The target was ribose 5-phosphate isomerase B from Acidobacteriota.

Target sequence: MADEQTRDRVRALVREVLDNALPAAEEEAGTASPSTSARPASAVPTRFINTAPEQHASPEPPFARDESSKLIITEDDVRGLARGARLRINEGARLTPLAADIVREQGIELVRRASRRGSRASKLVAVGADHGGYKMKEELKTFLAELGHHAHDFGTNSEDAVDYPDFAHAVARAVADGEAEVGIIIDGAGVGSAMTANKVPGVRAAACYTVAVAQNSREHNDANVLTLGSKTINTEQMREIVRAWLNTEISEDRHRKRVAKIVAVERQYSC

Starting nanobody (both chains numbered sequentially): DVQLQASGGGSVQAGGSLRLSCVASQNIYDSIALGWYRQVPGSQRERVALIVYSSKAYAGSVEGRFTISRDNAKNSIYLQMNNLKPEDSAVYYCRAYKRGEYWGQGTQVTVSS

Predicted complex (target, then binder):
């Protein structure tokens, strides 16, 4: 069962990962941002790509372990690996200090690759609710933990009356800023929260009351915020909808082209 | 990165008041959420007060007694605690969520009967 100490530990690890997340940035010396992708052999060091820049001349041996579904690699994830083993990790993953020590001491080769298609991955999920959605939000947090996801809870804290737009705004902002991968907002009907979240650039919020609509919102519309109505669905429906929503992704180019038109409308009315 | 410095804790008799302060090293104007948490040794950390944009929210155990506020000009977050009870005794931590999550070092509040 997740507790506050466990949540604090996860938050600390996520912060460490985020603080080091700019691996797409430049080399540590700030060099090598050349205008050409094929940097000449002017001896620009491949610092950050960098852990194993020039690689291997041998055939790719199999991975001893695949942890590419995790954003944070702990000592448990590397425990028991043989010296020189190859460990597959997510491109954006970071190691805890203890895991990094083990990797260095054992000469473990970290191979950064995107998660395989269809691979189940842990997500960072921003959650929020007004007073009408408060109880369901607390159930949702428990359910997300059961699914192996991590929640950032922006409130509310009780059933005392609050204004849903503030909580929808916070969740939407966390998604737009990249602090969470997706967001889930619960109010009485879910409609106003979707309207509010959609005012935040980069957010595509969908109010979903059935599994079929939730799947469509992901597969066709690339929604990154889900809104739910606590007065229109029960806990079991919430669990079914959320599971389906989190396990569905846009995959077809024709859908991406239409989403690009949604983005274009947003840009037309933005600064 | 944002650094938070909490202060204002101390000892007080039941029924008394305290005001906690938390000063940020940077502008907190654009924060998504600001909050106060408390922790009793051996227990999980509990969120007691929260600012999310213009909304304020409180744990039921402190509703009507605690008030969270902010002063953007001073980069500060406050917790006014009135009618304090022995069960309010804890280390209190401020938190800001801006680009990342930042915590103060904590300030002890002790309420005697």
């Amino acid at each position: 069962m997740a507790d506050e100490q466990t949540r604090d530990r996860v938050r600390a690890l996520v912060r460490e990962v985020l603080d080091n997340a700019l691996p797409a940035a430049e080399e540590e010396a700030g060099t090598a941002s050349p205008s050409t992708s094929a940097r000449p052999a002017s001896a620009v060091p491949t610092r950050f790509i960098n852990t194993a820049p020039e690689q291997h001349a041998s055939p790719e041996p199999p991975f001893a372990r695949d942890e590419s579904s995790k954003l944070i690699i702990t000592e448990d994830d590397v425990r028991g690996l043989a010296r020189g083993a190859r460990l597959r990790i997510n491109e954006g993953a970071r190691l805890t200090p203890l895991a990094a020590d083990i990797v260095r001491e054992q000469g473990i080769e970290l191979v950064r690759r995107a998660s395989r298609r269809g691979s189940r991955a842990s997500k960072l999920v921003a959650v929020g609710a007004d007073h009408g959605g408060y109880k369901m939000k607390e159930e949702l947090k428990t359910f997300l933990a059961e699914l192996g996801h991590h929640a950032h809870d922006f409130g509310t804290n009780s059933e005392d009356a609050v204004d849903y737009p503030d909580f929808a705004h916070a969740v939407a902002r966390a998604v737009a800023d990249g602090e969470a991968e997706v967001g889930i907002i619960i109010d009485g009907a879910g409609v106003g929260s979707a309207m509010t979240a959609n005012k935040v650039p980069g957010v595509r919020a969908a109010a979903c009351y059935t599994v079929a609509v939730a799947q469509n919102s992901r597969e066709h519309n690339d929604a990154n915020v889900l809104t739910l109505g606590s007065k229109t669905i029960n806990t079991e429906q919430m669990r079914e909808i959320v599971r389906a929503w989190l396990n569905t992704e846009i995959s077809e180019d024709r859908h991406r082209k239409r989403v690009a038109k949604i983005v274009a409308v947003e840009r037309q009315y933005s600064c | 990165d944002v650094q938070l410095q909490a202060s204002g804790g101390g000892s007080v008799q039941a029924g008394g008041s305290l005001r906690l302060s938390c000063v940020a090293s940077q502008n907190i104007y654009d924060s998504i959420a600001l909050g106060w948490y408390r922790q009793v040794p051996g227990s999980q950390r509990e969120r007691v007060a929260l600012i999310v944009y213009s909304s304020k929210a409180y744990a039921g155990s402190v509703e009507g007694r605690f008030t969270i506020s902010r002063d953007n000009a001073k980069n500060s977050i406050y917790l006014q605690m009135n009618n304090l009870k022995p069960e309010d005794s804890a280390v209190y931590y401020c938190r800001a969520y801006k680009r990342g999550e930042y915590w103060g070092q904590g300030t002890q509040v002790t309420v005697s009967s």

All structures and binding effects described here were computed, and none were measured.

## Positions 50, 99 and 102

Replacing binder leucine 50 to arginine, arginine 99 to histidine and tyrosine 102 to glutamate left a far weaker predicted binder than the starting design, which remained the template. No reliable complex was modelled. In the template, CDR3 Arg99 formed a salt bridge with target Asp177, CDR2 Leu50 grazed target Phe154, Gly155 and Asn157, and Tyr102 had no stable contact. Lost charge pairing or crowding at position 50 may have contributed.

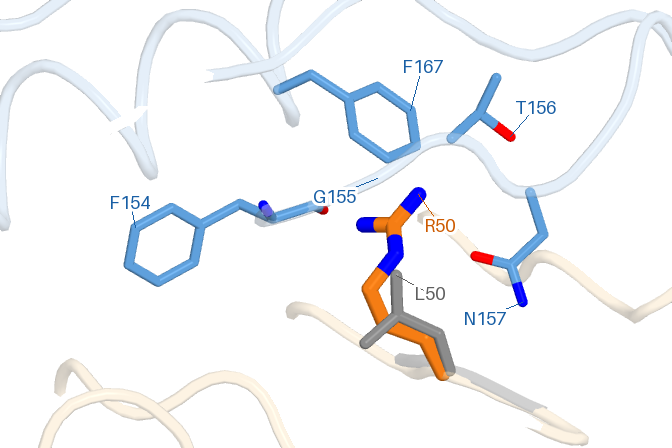
Leucine 50 to arginine near target Phe154 and Asn157, overlaid on the earlier pose, with the old side chain gray, the new orange and target residues blue. In every panel, a dashed line is a polar contact in that particular model; some don't hold up in repeat predictions, and the text doesn't count them.

## Positions 54 and 58

With CDR2 serine 54 to arginine and tyrosine 58 to threonine, predicted affinity rose above the template's. Arg54 gave up serine's hydrogen bond to target Asp166, but Thr58 made a backbone hydrogen bond to target Ser158, which tyrosine had only brushed. The pose shifted, and binder Arg95 gained a hydrogen bond to target His152. The smaller threonine may have let the backbone approach, though neither replacement was tested alone. This variant became the template.

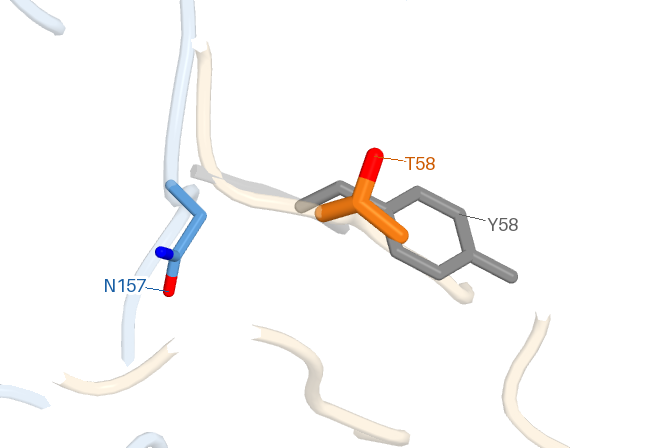
Tyrosine 58 to threonine beside target Asn157, with the old binder overlaid on the new pose.

## Positions 57 and 97

Alanine 57 to methionine and tyrosine 97 to glycine gave what was likely a much poorer binder than the template. The variant had no dependable pose. CDR3 Tyr97 had rested against target His152, Phe154 and Glu179, a surface glycine could not cover. CDR2 Ala57 had lightly touched target Thr156, Asn157 and Val162, where methionine may not have fitted.

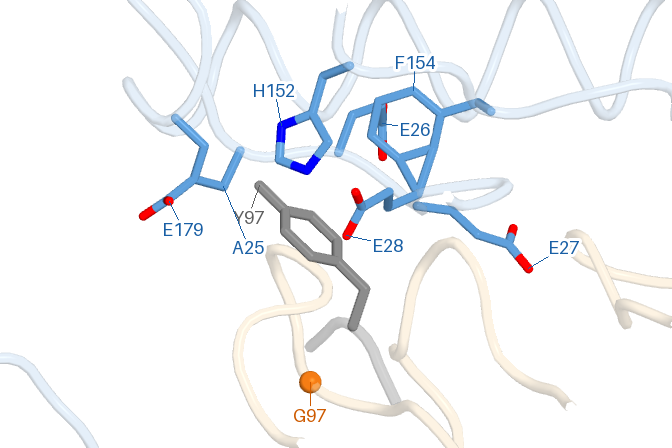
Tyrosine 97 to glycine near target His152, Phe154 and Glu179, overlaid on the earlier pose.

## Positions 58 and 99

Put simply, threonine 58 to tyrosine and arginine 99 to glycine were predicted to make the binder stick less tightly. Gly99 gained a backbone hydrogen bond to target Glu179, but restoring Tyr58 removed the one to target Ser158. In the shifted pose, binder framework Arg47 also lost its backbone bond to target Asn157. This was consistent with threonine helping at position 58, without isolating its effect.

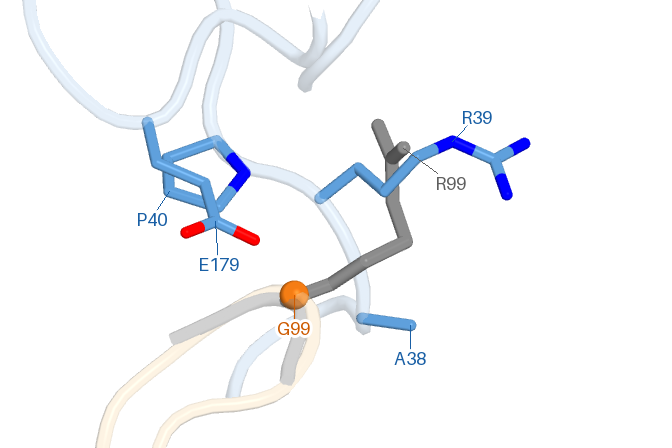
Arginine 99 to glycine near target Glu179, with the old binder overlaid on the new pose.

## Positions 34 and 53

For leucine 34 to alanine and tyrosine 53 to histidine, the takeaway was that predicted binding deteriorated sharply. CDR2 Tyr53 had lain along the target helix at Asp166, His169 and Ala170, hydrogen bonding to His169 and Arg173. The shorter histidine lost Ala170 and Arg173, and the pose moved. CDR1 position 34 had no stable target contact in either form, so any effect there was probably indirect.

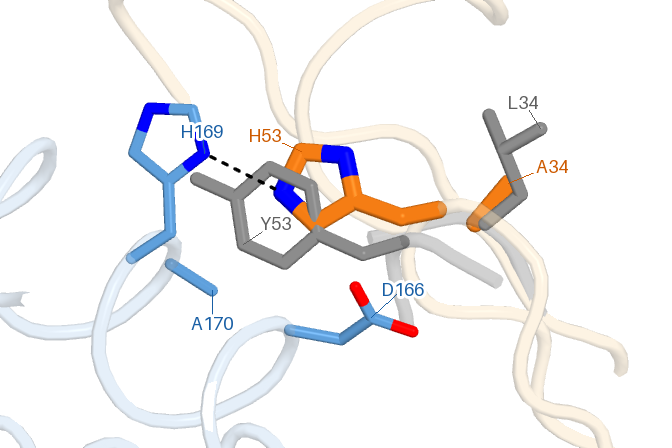
Tyrosine 53 to histidine, with leucine 34 to alanine, near target Asp166, His169 and Ala170, with the old binder overlaid on the new pose.

## Positions 32, 33 and 53

With isoleucine 32 to asparagine, alanine 33 to tyrosine and tyrosine 53 to leucine, modelled binding suffered badly. No convincing complex emerged. CDR1 Ile32 had supplied nonpolar contact with target Phe154, Ala170 and Arg173, while Ala33 had no lasting contact. Leucine could not reproduce Tyr53's hydrogen bonds, and added bulk at position 33 may have compounded that loss.

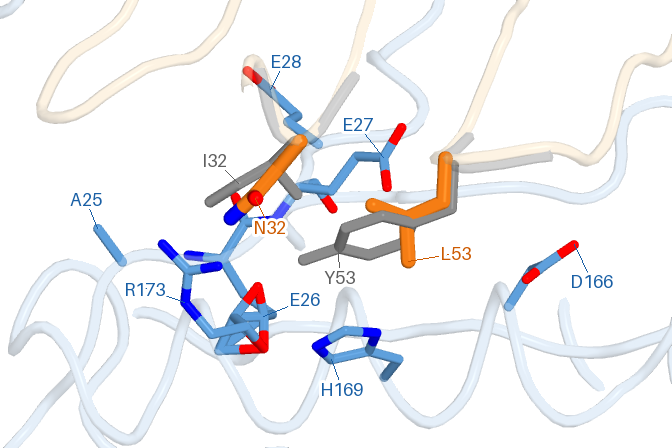
Tyrosine 53 to leucine and isoleucine 32 to asparagine near target Asp166, His169 and Arg173, overlaid on the earlier pose.

## Positions 50 and 97

Leucine 50 to valine and tyrosine 97 to serine left a weaker predicted binder. Both smaller side chains only skimmed the target: Val50 lost leucine's firm contact with Asn157, and Ser97 lost tyrosine's with His152, Phe154 and Glu179. The pose shifted, and the backbone bonds to target Asn157 and Ser158 disappeared, suggesting a looser fit.

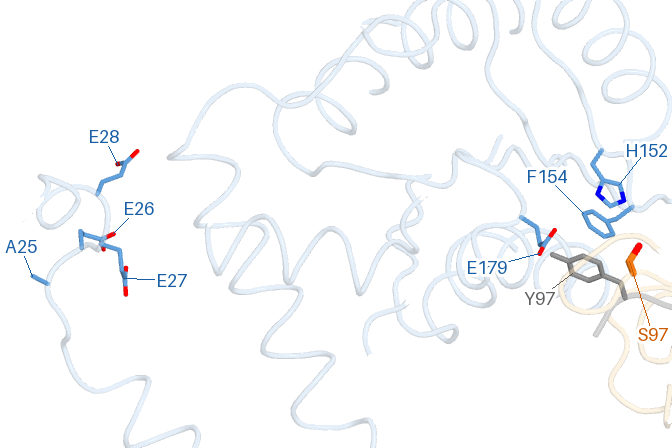
Tyrosine 97 to serine near target His152, Phe154 and Glu179.

## Positions 51 and 55

The expected affinity of the isoleucine 51 to phenylalanine and serine 55 to arginine variant sank far below the template's. Its placement was uncertain. CDR2 Ser55 had nestled against target Asp166 and Phe167, hydrogen bonding to Asp166 through both backbone and side chain. Arginine complemented aspartate's charge but may have been too long. Ile51 had no stable target contact, though phenylalanine could have distorted the loop.

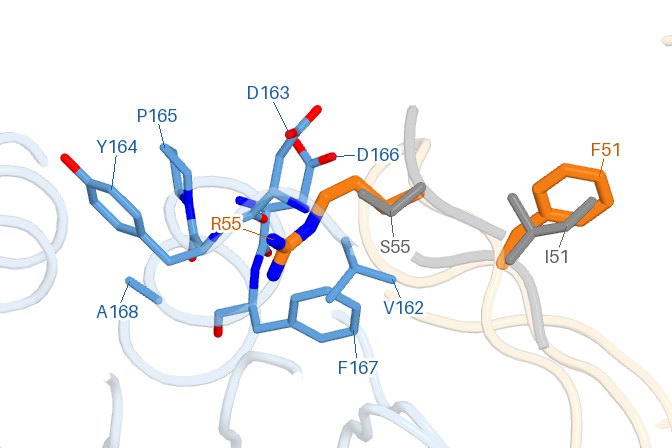
Serine 55 to arginine and isoleucine 51 to phenylalanine near target Asp166 and Phe167, overlaid on the earlier pose.

## Positions 29, 95 and 97

Tyrosine 29 to glutamate, arginine 95 to glutamine and tyrosine 97 to phenylalanine gave what was likely a better binder. Phe97 kept the ring's contacts with target His152, Phe154 and Glu179. Gln95 lost arginine's hydrogen bond to His152, and CDR1 position 29 stayed out of steady contact. As the pose shifted, binder Ala33 met target Phe154 and binder Gly100 made a backbone hydrogen bond to Glu179, possibly explaining the gain. All three replacements entered the template.

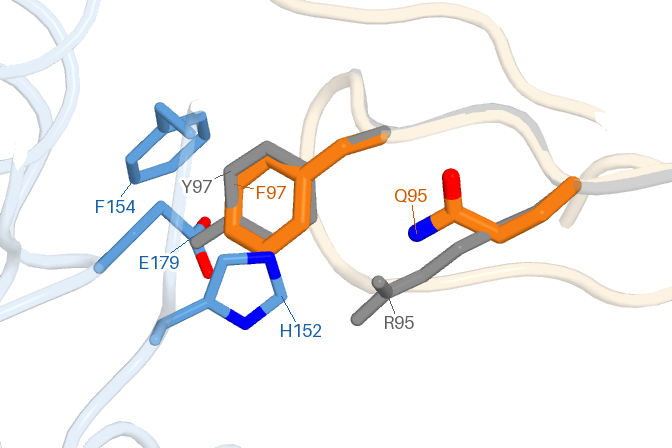
Tyrosine 97 to phenylalanine and arginine 95 to glutamine near target His152, Phe154 and Glu179, with the old binder overlaid on the new pose.

## Positions 55 and 97

Serine 55 to asparagine and phenylalanine 97 to valine were predicted to make the binder stick much less tightly. Val97 still touched the same target residues as the ring. Asn55 kept a side-chain hydrogen bond to target Asp166 but lost the backbone bond and close packing there, and binder Val52 lost its Asp166 contact too. The larger asparagine may have pushed CDR2 off the helix.

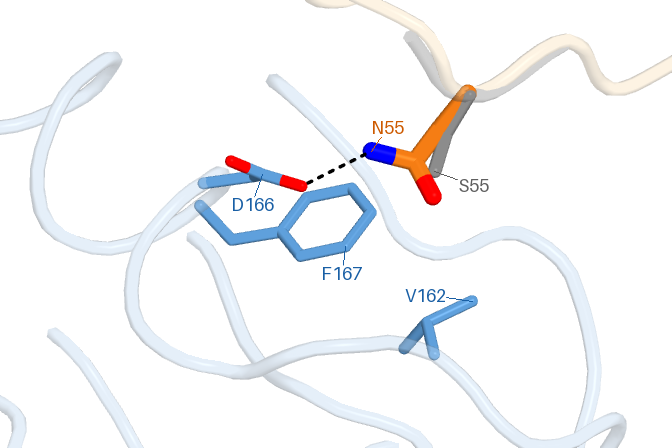
Serine 55 to asparagine near target Val162, Asp166 and Phe167, with the old binder overlaid on the new pose.

## Positions 32 and 97

For isoleucine 32 to threonine and phenylalanine 97 to tyrosine, predicted binding held about steady, and the template was kept. Thr32, branched like isoleucine, retained target Phe154 and Ala170 but lost Arg173. Tyr97 covered the same patch as phenylalanine. Binder Ala33 and Gly100 lost their contacts without evident cost, weakening the case that these explained the earlier gain.

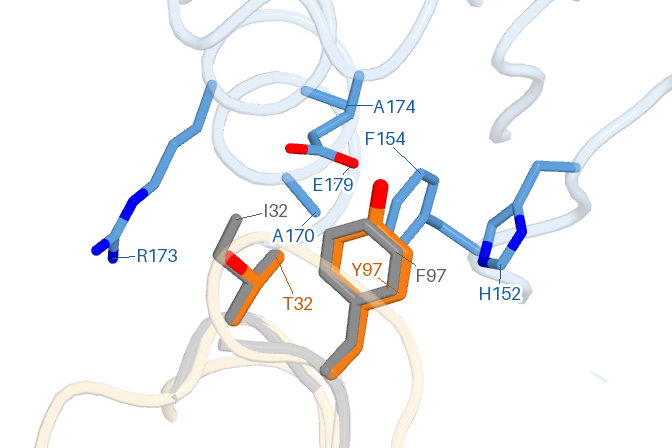
Isoleucine 32 to threonine and phenylalanine 97 to tyrosine near target His152, Phe154 and Ala170, with the old binder overlaid on the new pose.

## Positions 50 and 55

With leucine 50 to tyrosine and serine 55 to asparagine, computed binding suffered greatly. Tyr50 pressed against target Gly155 and Asn157, which leucine had only grazed, and Asn55 again lacked the backbone bond to target Asp166. In the shifted pose, binder Arg47 lost its hydrogen bonds to Asn157. New salt bridges from binder Arg54 to target Asp163 and Asp166 apparently could not compensate.

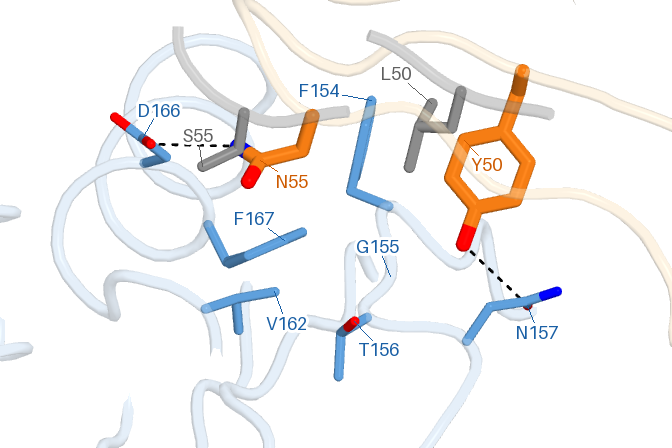
Serine 55 to asparagine and leucine 50 to tyrosine near target Asn157, Asp166 and Phe167.

## Positions 30, 32 and 53

Aspartate 30 to tyrosine, isoleucine 32 to histidine and tyrosine 53 to methionine left a far weaker predicted binder. Tyr30 preserved the backbone hydrogen bond to target Arg173. His32 lost target Ala170 but reached Ala174 and hydrogen bonded to Asp177. Met53 kept tyrosine's packing without its bond to Arg173, a plausible contributor to the decline.

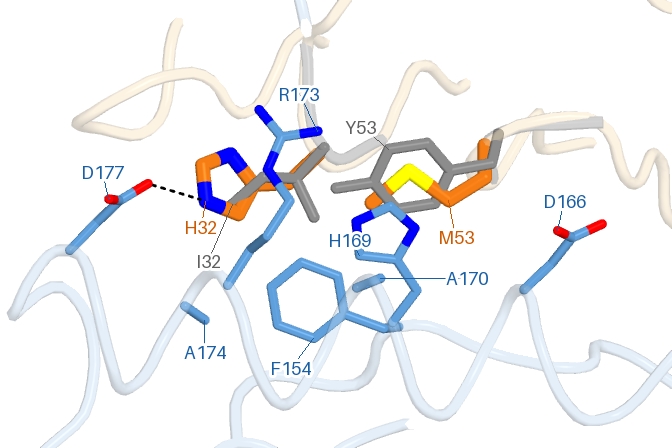
Isoleucine 32 to histidine and tyrosine 53 to methionine near target Ala170, Arg173 and Asp177, with the old binder overlaid on the new pose.

## Positions 97 and 100

The predicted affinity of the CDR3 phenylalanine 97 to leucine and glycine 100 to arginine variant fell below the template's. Leu97 retained target His152 and Phe154 but not Glu179. Arg100 formed no stable contact despite its complementary charge, losing glycine's backbone bond to Glu179. Glycine's flexibility may have suited this loop.

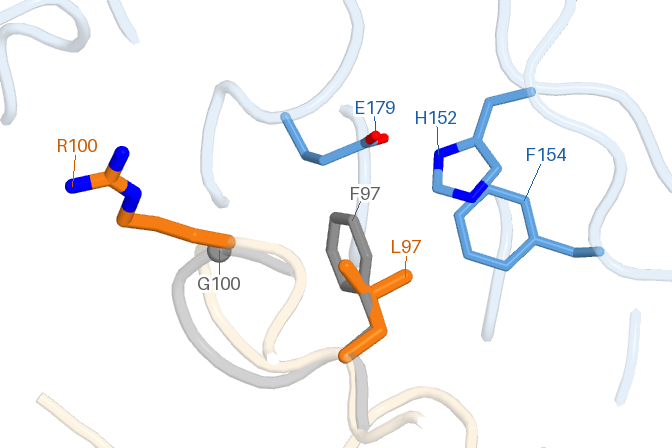
Phenylalanine 97 to leucine and glycine 100 to arginine near target His152, Phe154 and Glu179, with the old binder overlaid on the new pose.

## What the predictions favored

The best design carried Glu29, Arg54, Thr58, Gln95 and Phe97. It had a confidently modelled interface and better predicted binding than the start.

Final sequence: DVQLQASGGGSVQAGGSLRLSCVASQNIEDSIALGWYRQVPGSQRERVALIVYRSKATAGSVEGRFTISRDNAKNSIYLQMNNLKPEDSAVYYCQAFKRGEYWGQGTQVTVSS

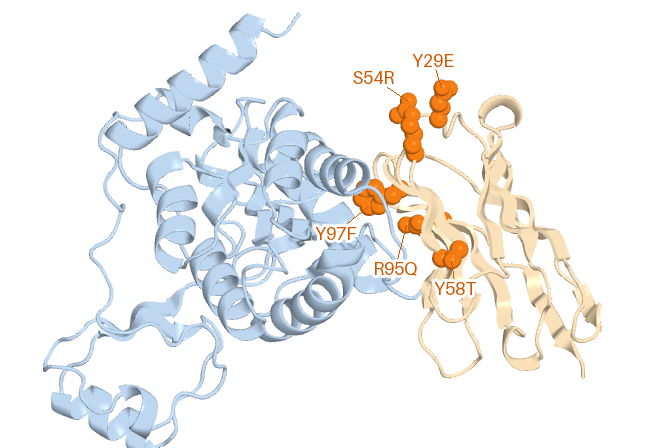
The final complex, with the target pale blue, the binder pale orange and side chains differing from the start as orange spheres.

Replacements always came in groups, so these preferences were inferences. Along the target helix from Asp166 to Arg173, the predictions favored binder Tyr53 for packing and hydrogen bonding, and a small Ser55 for gripping Asp166. Around target Phe154, they favored an aromatic ring at binder position 97 and a branched isoleucine or threonine at 32. Binder Thr58 and Gly100 supplied backbone bonds to target Ser158 and Glu179, while Arg47, never varied, held target Asp153 and Asn157.

The predictions argued against enlarging binder position 55, replacing Tyr53 or Leu50, and removing the ring at 97. New salt bridges did not appear to rescue a poorer fit.